# Tuning a nanobody against a calcineurin-like phosphoesterase

The target is a calcineurin-like phosphoesterase domain-containing protein: MQFVTSDTHFFHSDLLGIDNFAPRPFPDVATMNQTIIDNWNARVGEHDIVYHLGDIALYFTRPPRKSYEAVYEVLCQLNGRLELVKGNHDSRALFKYLDAHNFMVDGHAKFTFHDVGILLKYDHRQYYLTHYPMMLGIAPQIVNLHGHIHHYSVPTKENINVGVDAPEMAFLHPQPAFGTPITFAEVEEIIAQKTAALAKQN

The starting binder is a 118-residue nanobody: EVQLVESGGGLVQAGGSLRLSCAASGSISSVIFSRWYRQAPGKQRELVASIFSSGSTYYVDSVKGRFTISRDNAENTLYLQMNSLKPEDTAVYYCWDLYDDDDVDDYWGQGTQVTVSS

A model of the two together, with the target as the first chain:
């Protein structure tokens, strides 16, 4: 099965408070990280694919290698193969570290890396999977799945925020537990509900 | 080149315990992390537990609280202590190590059978 998520922000202690744009109500980073891992693994199996659209972690250490090792350990605990789109907080050095420590899962690499994004043709849609929300022209089958803007939403039916903090998650009933990657069937439900919500506002 | 050999499997009654061992031999380098997997007949291989060089551990929900992964780095031996065994734990158990030598390479053991009777 294929899933999509974004903006997990593992280790990001500044989000644990209430005075930011993506508050996460956890007592510490360890609890936040473990909650995401548990909720991810409750749905995603080892043979599944997850498209992660960037901002995997925000963690600074001296030396920097300690942060790469810590992020690597978290990602290795996540079920499935990870298709990683680079976000603005994801350093090239982190991606180089993950690639240098890569391994095979069922004959496929655990990590695959994308600088800009991924085009998926799935169920007669063209999904553009990017970190930033993007304007992709006018075609009825084109949808941009993105992260970056956390609790904000682009006011268009074509741009779907799939980040763990995204307001789009509230279109799902029941809403997935925090940090749970969503299916493309759920993306289509979000598109339908968001389209209806935008039509009411006009 | 590394060879991994599992031992400690066997037949045990439900509620019983087993301790699996996985001895590494050959050109041993720095281990990055280790795992136990299992494969029941007609099923895909599944993760059971992981242990990292940091000492951090991870367990799948079905074994959490019953199984303990550990590693003796001086003996290059990985362990899985399995308590409160259930018939659904019946499988071939495989050890897996990821090593950091000039290149990162993974190695698999040949497997050891665990059979839990009701």
């Amino acid at each position: 099965m294929q899933f999509v998520t974004s903006d997990t922000h593992f280790f990001h202690s500044d989000l644990l408070g209430i005075d930011n744009f993506a508050p996460r109500p956890f007592p510490d980073v360890a609890t936040m990280n473990q909650t995401i891992i548990d909720n991810w693994n409750a749905r995603v199996g080892e043979h599944d694919i997850v498209y992660h659209l960037g901002d995997i972690a925000l963690y600074f250490t001296r030396p920097p290698r300690k942060s790469y090792e810590a992020v690597y350990e978290v990602l290795c605990q996540l079920n499935g193969r990870l298709e990683l789109v680079k976000g603005n907080h994801d350093s090239r050095a982190l991606f180089k570290y993950l690639d240098a420590h890569n391994f095979m899962v069922d004959g496929h690499a655990k990590f695959t890396f994308h600088d800009v994004g991924i085009l998926l043709k799935y169920d007669h849609r063209q999904y553009y999977l990017t970190h930033y929300p993007m304007m992709l022209g006018i075609a009825p089958q084109i949808v941009n799945l993105h992260g970056h803007i956390h609790h904000y939403s682009v006011p268009t039916k074509e741009n779907i925020n799939v980040g763990v903090d995204a307001p789009e998650m509230a279109f799902l009933h029941p809403q997935p537990a925090f940090g749970t990657p969503i299916t493309f069937a759920e993306v289509e439900e979000i598109i339908a509900q968001k389209t209806a919500a935008l039509a009411k506002q006009n | 080149e590394v060879q991994l050999v599992e031992s400690g499997g066997g037949l045990v009654q439900a509620g019983g315990s087993l301790r699996l061992s996985c001895a590494a031999s050959g050109s041993i380098s720095s281990v990055i992390f280790s795992r136990w997997y299992r494969q029941a007949p007609g099923k895909q291989r599944e993760l059971v537990a992981s242990i990292f060089s940091s000492g951090s551990t991870y367990y799948v929900d079905s074994v959490k609280g019953r199984f303990t992964i550990s590693r003796d780095n001086a003996e290059n031996t990985l362990y899985l202590q399995m308590n409160s065994l259930k018939p659904e734990d019946t499988a071939v158990y495989y050890c897996w190590d990821l090593y950091d030598d000039d290149d990162v390479d993974d190695y698999w053991g040949q497997g050891t059978q665990v059979t839990v009777s009701s």

The site is largely helical, running across the target's Arg65, Glu69, Tyr72, Glu73, Cys76, Gln77 and His101, with Asn41 and the loop residues Glu46, His47, Asn79, Phe103 and Met104 alongside. Every structure and binding outcome here comes from computer prediction, with nothing measured.

Numbering is sequential along each chain, with no antibody scheme. Mutated residues always belong to the binder, and the residues they touch belong to the target. Each mutant is built on and compared with the best design so far, the incumbent.

1. Is Phe52→Leu + Ser54→Ala + Ser56→Val likely to harm binding? In CDR2, Phe52 rests on Glu73, Cys76 and Gln77, Ser54 hydrogen-bonds to Glu73, and Ser56 grazes it. Yes, the predicted harm is large, and no reliable pose emerges. Losing a broad ring and two hydroxyls probably leaves this polar stretch of helix poorly matched.

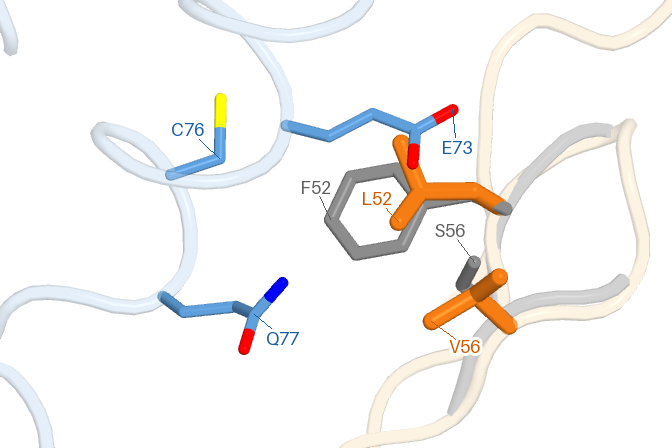
Phe52→Leu and Ser56→Val near the target's Glu73, Cys76 and Gln77, overlaid on the earlier pose, with old side chains gray, new ones orange and target residues blue. Dashes in these pictures mark polar contacts in a single prediction; a bond that most other predictions lack is treated as absent in the text.

2. Does Phe33→Trp + Tyr58→Arg show enhanced affinity? CDR1's Phe33 sits against Tyr72, Cys76 and Phe103, while CDR2's Tyr58 hydrogen-bonds to Asn41 and leans on Gln77. No, predicted affinity is greatly diminished, and the placement is uncertain. Tryptophan may crowd its three neighbors, or flexible arginine may be a poor substitute for a ring.

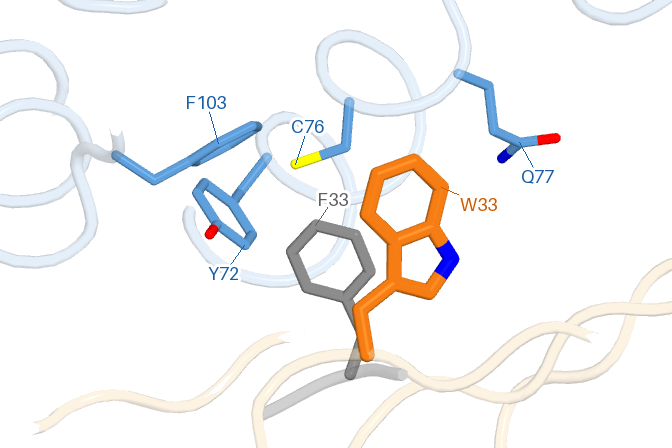
Phe33→Trp among the target's Tyr72, Cys76, Gln77 and Phe103.

3. Does Phe52→His + Asp100→Phe + Val104→Leu hold the target more tightly? Phe52 covers the Glu73 helix; in CDR3, Asp100 brushes Arg65 and His101, and Val104 lies against His101. Seemingly not: the modelled grip loosens sharply, with no dependable pose. A more polar ring at 52 or the extra bulk around His101 could be responsible.

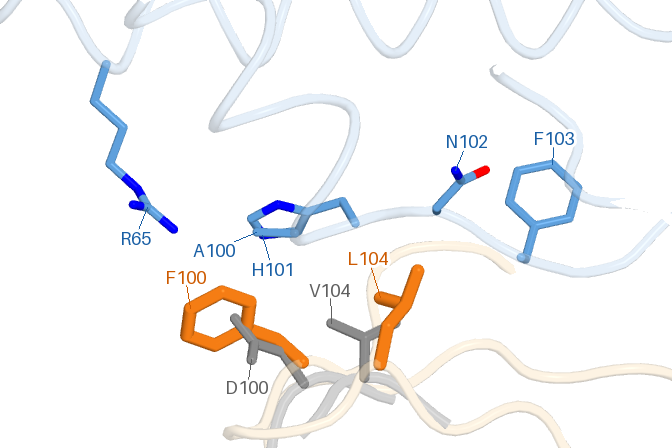
Val104→Leu and Asp100→Phe near the target's Arg65, His101 and Phe103, overlaid on the earlier pose.

4. Does Phe33→Leu + Arg35→Asn + Tyr58→Leu outperform the incumbent? Phe33 and Tyr58 supply rings to the interface, and Arg35 hydrogen-bonds to the backbone of Cys76. No, it is predicted to underperform badly and cannot be placed with confidence. Both rings are gone, and asparagine is probably too short to reach that backbone.

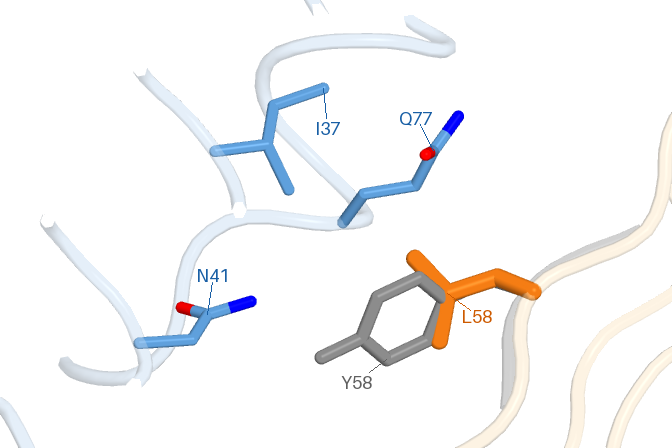
Tyr58→Leu beside the target's Ile37, Asn41 and Gln77, overlaid on the earlier pose.

5. Is Ile32→Trp + Ser54→Pro + Tyr58→Leu an upgrade or a downgrade? CDR1's Ile32 touches Tyr72 and His101, while Ser54 and Tyr58 hydrogen-bond to Glu73 and Asn41. A steep predicted downgrade, without a trustworthy pose. Neither replacement in CDR2 can make those side-chain bonds, and tryptophan may be too large for position 32.

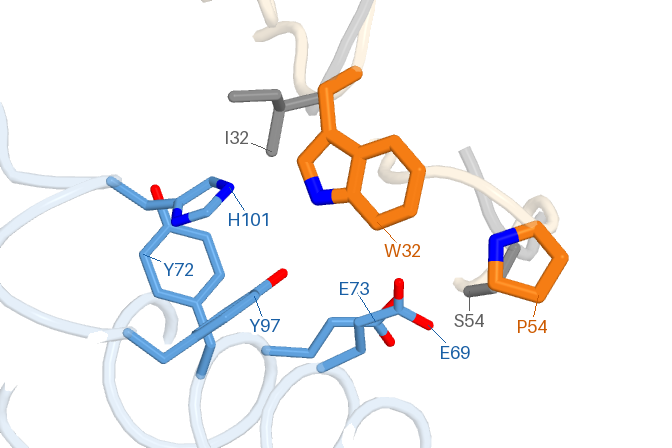
Ile32→Trp and Ser54→Pro near the target's Tyr72, Glu73 and His101, overlaid on the earlier pose.

6. Would you expect Leu98→Trp + Val104→Gly to stick better? These CDR3 residues lie against Phe103 and His101, respectively. No, computed binding is much worse, and the complex is ill defined. Adding bulk at one position while removing it at the other plausibly spoils a close fit.

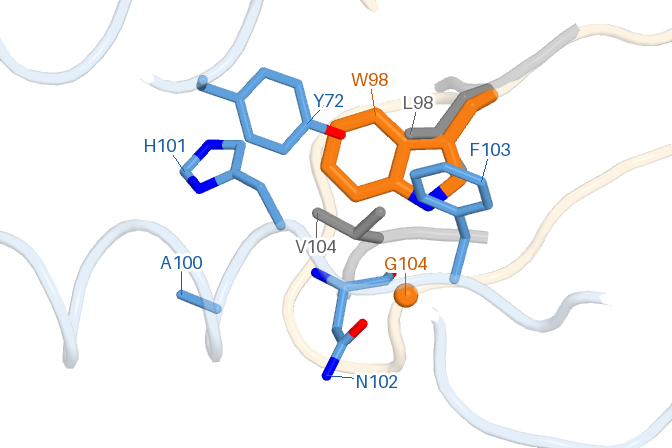
Leu98→Trp and Val104→Gly near the target's His101 and Phe103, overlaid on the earlier pose.

7. Is Phe33→Leu + Trp96→Met + Val104→Leu likely to be harmful? Phe33 and CDR3's Trp96 both meet Phe103, and Val104 meets His101. Yes, it is predicted to be very harmful, leaving no credible pose. The replacements are all hydrophobic, which suggests that shape matters here as well as greasiness.

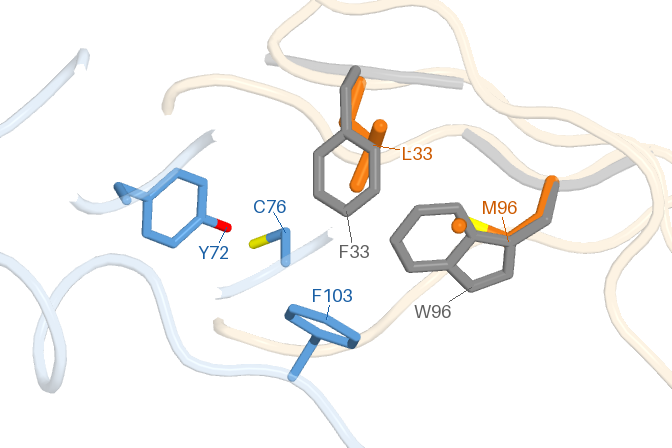
Phe33→Leu and Trp96→Met by the target's Tyr72, Cys76 and Phe103, overlaid on the earlier pose.

8. Is affinity enhanced by Phe33→Ile + Tyr58→Asn + Trp96→Val? Phe33 and Trp96 flank Phe103, while Tyr58 reaches Asn41 and Gln77. No, expected affinity falls a long way, and the binder finds no convincing position. Three smaller side chains probably leave gaps where the rings were.

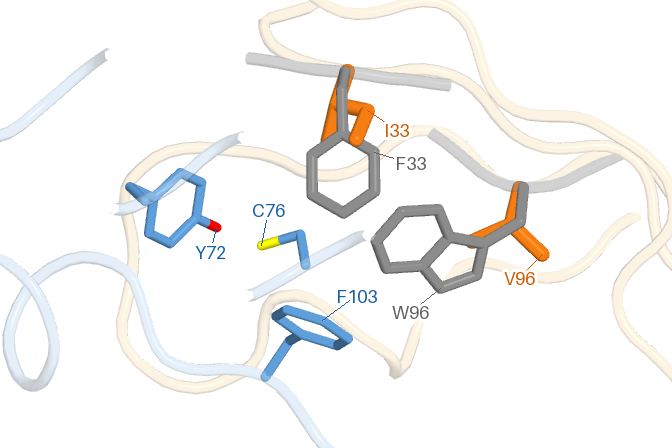
Phe33→Ile and Trp96→Val by the target's Tyr72, Cys76 and Phe103, overlaid on the earlier pose.

9. Does Asp100→Glu + Asp105→Thr + Asp106→Gln tighten the hold? Of these CDR3 aspartates, the first skims Arg65 and His101, and the others have no lasting partner. Seemingly yes: the modelled hold is tighter, and this becomes the incumbent. Gln106 rests on the target's Met104 and hydrogen-bonds to its backbone. Glu100 only grazes His101, Thr105 stays free, and the binder's Gln44 loses its hydrogen bond to His47. Glutamine's reach may explain the gain, as may shedding two negative charges near a site bearing several glutamates.

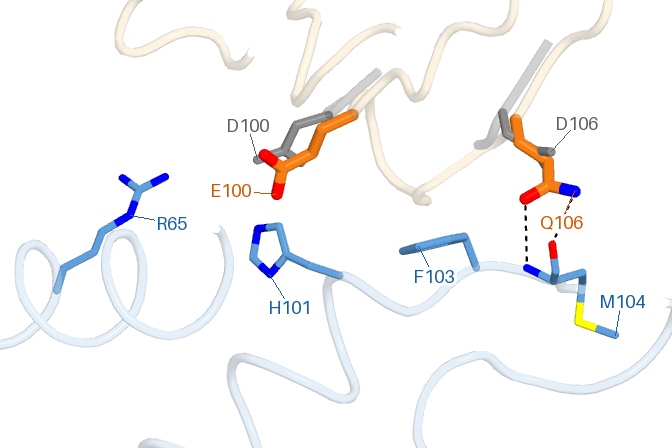
Asp106→Gln and Asp100→Glu with the target's Arg65, His101, Phe103 and Met104.

10. Can Ile32→Leu + Thr57→Ile + Gln106→Gly outperform the new incumbent? Ile32 touches Tyr72, CDR2's Thr57 has no regular partner, and Gln106 holds Met104. No, it underperforms in the prediction. Leu32 moves to His101, Ile57 stays free, and Gly106 lets go. The binder's Glu100 gains a salt bridge to Arg65 and its Val104 gains packing on Asn102 and Phe103, but these apparently cannot offset losing Met104.

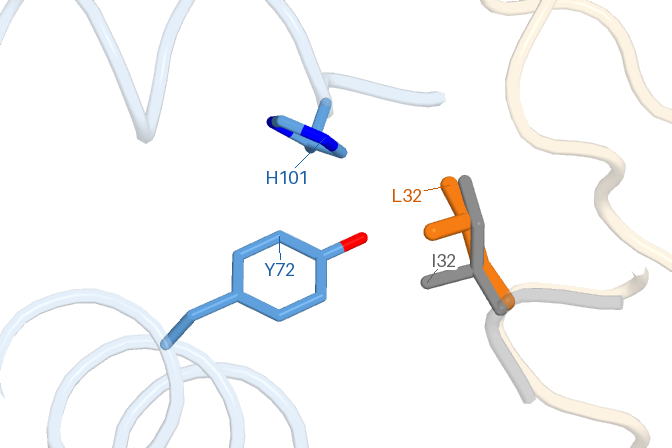
Ile32→Leu with the target's Tyr72 and His101.

11. Does Phe33→His + Ser54→Val + Tyr58→Phe rate as an upgrade or a downgrade? Phe33 contacts Tyr72, Cys76 and Phe103; Ser54 bonds to Glu73; Tyr58 bonds to Asn41 and lies against Ile37 and Gln77. A predicted downgrade. His33 gains a hydrogen bond to Tyr72 but leaves Cys76, Val54 merely brushes Glu73, and Phe58 keeps only Gln77. The binder's Phe52 also slips off Gln77. One new hydrogen bond seems poor payment for two lost hydroxyls and thinner packing.

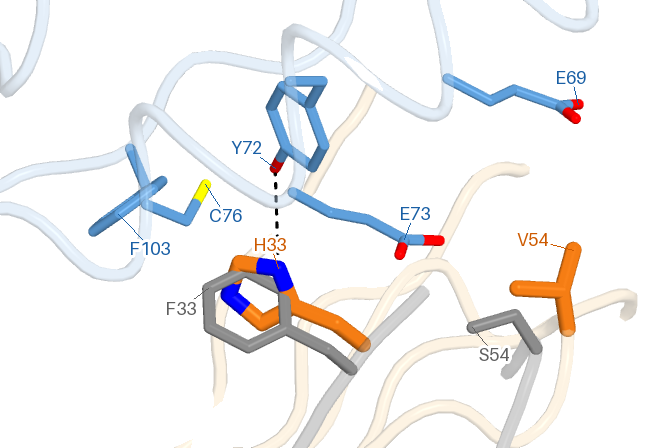
Phe33→His and Ser54→Val with the target's Tyr72, Glu73, Cys76 and Phe103.

12. Would you expect Val31→Ile + Ile32→Leu + Ser56→Ala to stick better? CDR1's Val31 has no stable contact, Ile32 touches Tyr72, and Ser56 now hydrogen-bonds to Glu73. Yes, predicted binding improves, and all three mutations carry forward. Ile31 stays free, Leu32 meets His101, and Ala56 skims Glu73 and Gln77. The binder's Tyr58 gives up its Asn41 bond and Gln77 packing for a bond to Asn79, while its Glu100 pairs with Arg65 and rests on His101. A subtle reseating may be the benefit, though Leu32 and that salt bridge also appeared in mutant 10.

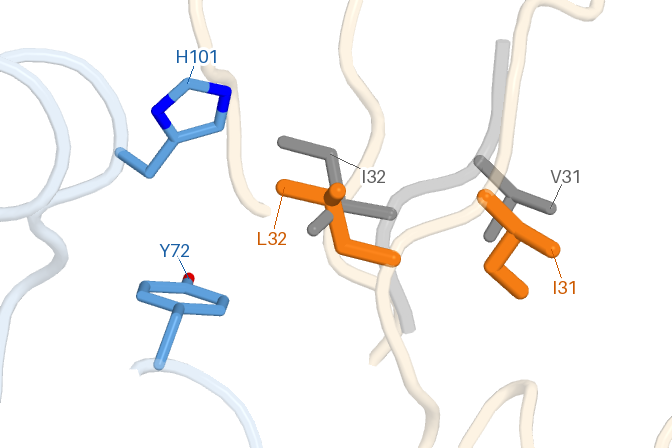
Ile32→Leu and Val31→Ile near the target's Tyr72 and His101.

13. Is Thr57→Ile + Asp103→Gly likely to hurt binding? Neither Thr57 nor CDR3's Asp103 keeps a contact with the target. No, it is predicted to help, and this is the new incumbent. Ile57 remains free, and Gly103 lightly touches the target's Ala100 and His101. The binder's Leu32 picks up Tyr72 as its Phe33 releases it. Less charge and more flexibility may let CDR3 settle, but the contacts do not clearly explain the gain.

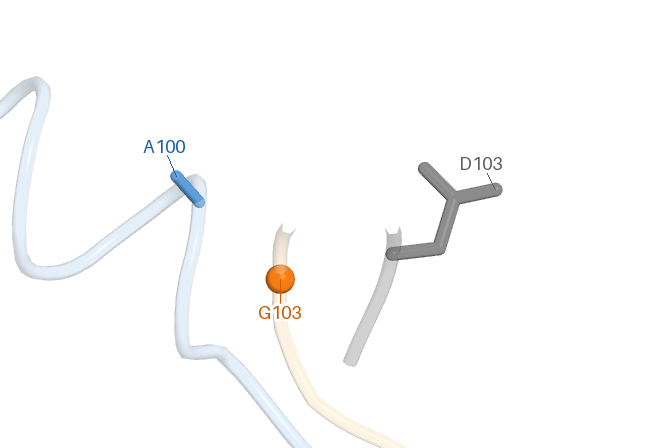
Asp103→Gly beside the target's Ala100.

14. Does Ile57→Thr + Gln106→Glu enhance affinity? Ile57 has no fixed partner, while Gln106 packs against Met104 and bonds to its backbone. No, computed affinity is diminished. Thr57 stays free, and Glu106 keeps a backbone bond but shifts its packing to Phe103. The binder also loses Leu32's contact with Tyr72, Tyr37's bond to Glu46 and Gln44's contact with His47. The added charge may be unwelcome, or Ile57 may have helped indirectly.

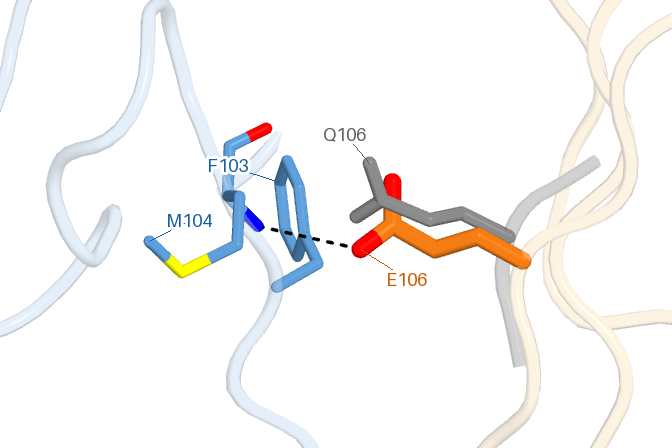
Gln106→Glu with the target's Phe103 and Met104.

15. Does Leu32→Val + Tyr58→Trp + Trp96→Tyr grip more tightly? Leu32 touches Tyr72, Tyr58 lies against Asn41 and bonds to Asn79, and Trp96 meets Phe103. Seemingly not: the predicted grip is far looser, and the binder adopts a different pose. Val32 lands on Glu69, Trp58 grazes Glu46, Cys76 and Val105, and Tyr96 just reaches His101. Keeping side chains aromatic is apparently not enough to preserve the fit.

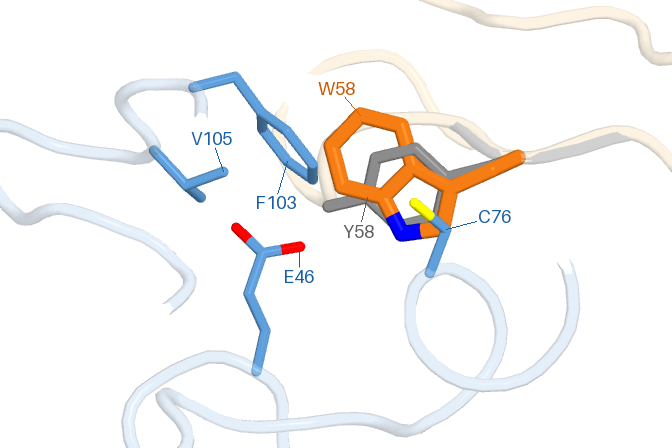
Tyr58→Trp with the target's Glu46, Cys76, Phe103 and Val105, the earlier binder overlaid on the mutant's pose.

16. Does Phe52→Val + Tyr58→Phe + Glu100→Pro beat the incumbent? Phe52 covers the Glu73 helix and Tyr58 bonds to Asn79. Glu100 pairs with Arg65 and bonds to His101, though it sits near the like-charged Glu69. No, it is predicted to fall far short, with no reliable pose. Any relief from repulsion is probably swamped by losing a ring, a hydroxyl and a salt bridge.

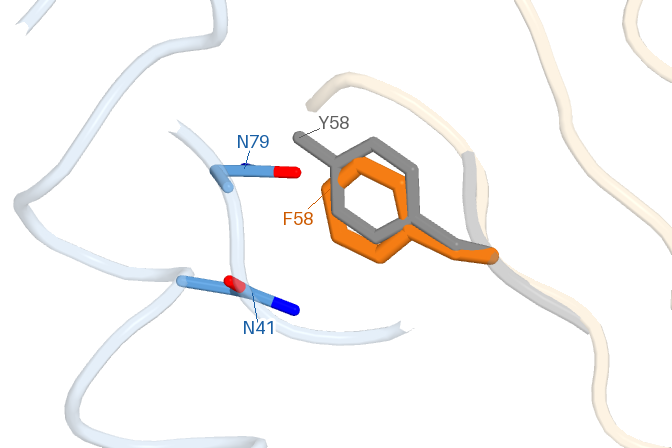
Tyr58→Phe beside the target's Asn41 and Asn79, overlaid on the earlier pose.

17. Is Leu32→Gly + Val104→His + Gln106→His a step up or down? The old residues contact Tyr72, His101 and Met104, respectively. A large step down in predicted binding, with the placement unresolved. Glycine removes the side chain against Tyr72, and rigid histidine rings may fit poorly where valine and glutamine sat.

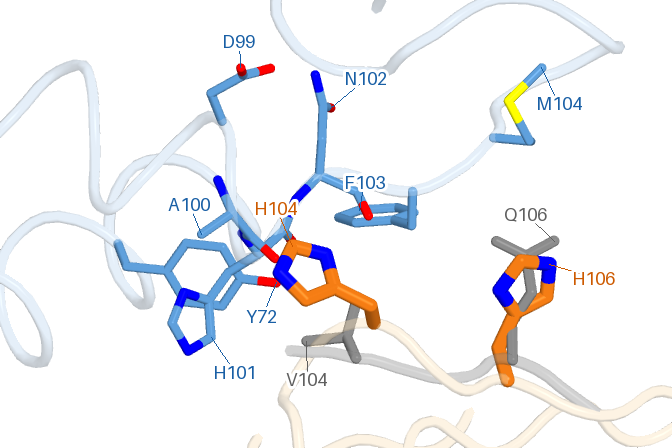
Val104→His and Gln106→His near the target's His101, Phe103 and Met104, overlaid on the earlier pose.

18. Would you expect Leu98→Ile + Gly103→Asp + Val104→Phe to stick better? Leu98 rests on Phe103, Gly103 skims Ala100 and His101, and Val104 lies against His101. No, modelled binding is much worse. Ile98 keeps Phe103, Asp103 loses touch, and Phe104 covers Ala100 and His101. The binder's Phe52 leaves Gln77, and its Tyr58 swaps the Asn79 bond for one to Asn41. Extra bulk or restored charge may shift the binder, but the contacts hardly explain so large a drop.

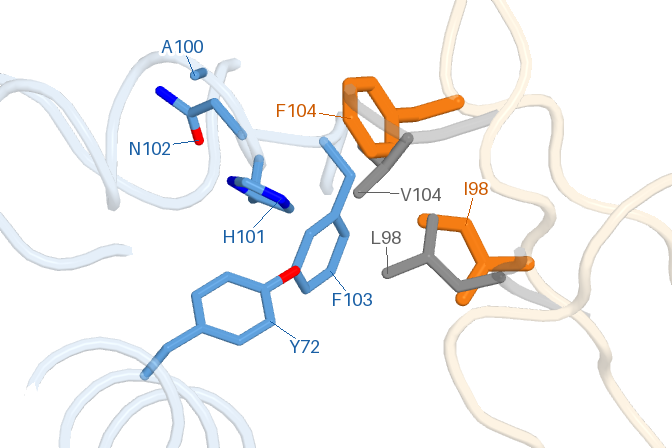
Val104→Phe and Leu98→Ile with the target's Tyr72, Ala100, His101 and Phe103.

The best design overall is mutant 13, which is predicted to bind far better than the start, through a confidently modelled interface. It carries Val31→Ile + Ile32→Leu + Ser56→Ala + Thr57→Ile + Asp100→Glu + Asp103→Gly + Asp105→Thr + Asp106→Gln.

Its sequence is: EVQLVESGGGLVQAGGSLRLSCAASGSISSILFSRWYRQAPGKQRELVASIFSSGAIYYVDSVKGRFTISRDNAENTLYLQMNSLKPEDTAVYYCWDLYEDDGVTQYWGQGTQVTVSS

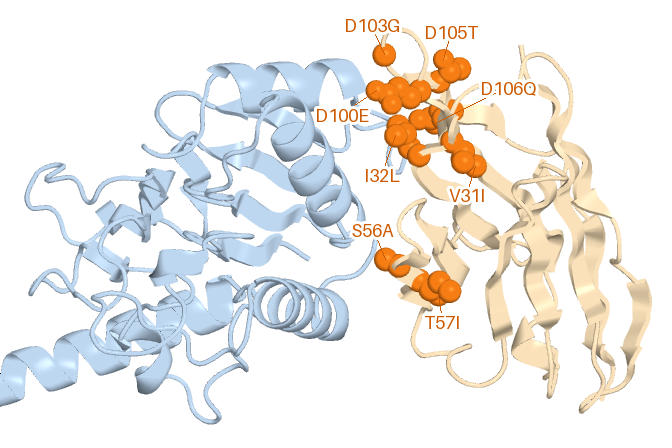
The whole final complex, target pale blue and binder pale orange, with side chains that differ from the start as orange spheres.

So what does this target want? Mutations always came in groups, so lessons about single positions are inferences. The predictions favor keeping the binder's hydrophobic core: Phe33, Trp96 and Leu98 around the target's Phe103, Phe52 across its Glu73, Cys76 and Gln77, and compact Val104 against its His101. At binder position 32, they favor a medium aliphatic side chain near the target's Tyr72.

Around that core, they favor hydroxyls on the binder's Ser54 and Tyr58, bonding to the target's Glu73 and Asn79. The binder's framework residues Tyr37, Gln44, Arg45 and Leu47 hold the target's Glu46 and His47. In CDR3, the preferred design has glutamate at 100 for the target's Arg65, neutral glutamine at 106 for its Met104 backbone, and uncharged residues at 103 and 105.

The predictions argue against resizing the core side chains, removing the hydroxyls at 54 and 58, or leaving unpaired negative charge in CDR3. Every predicted gain comes from conservative swaps or from changes at positions that had little contact with the target.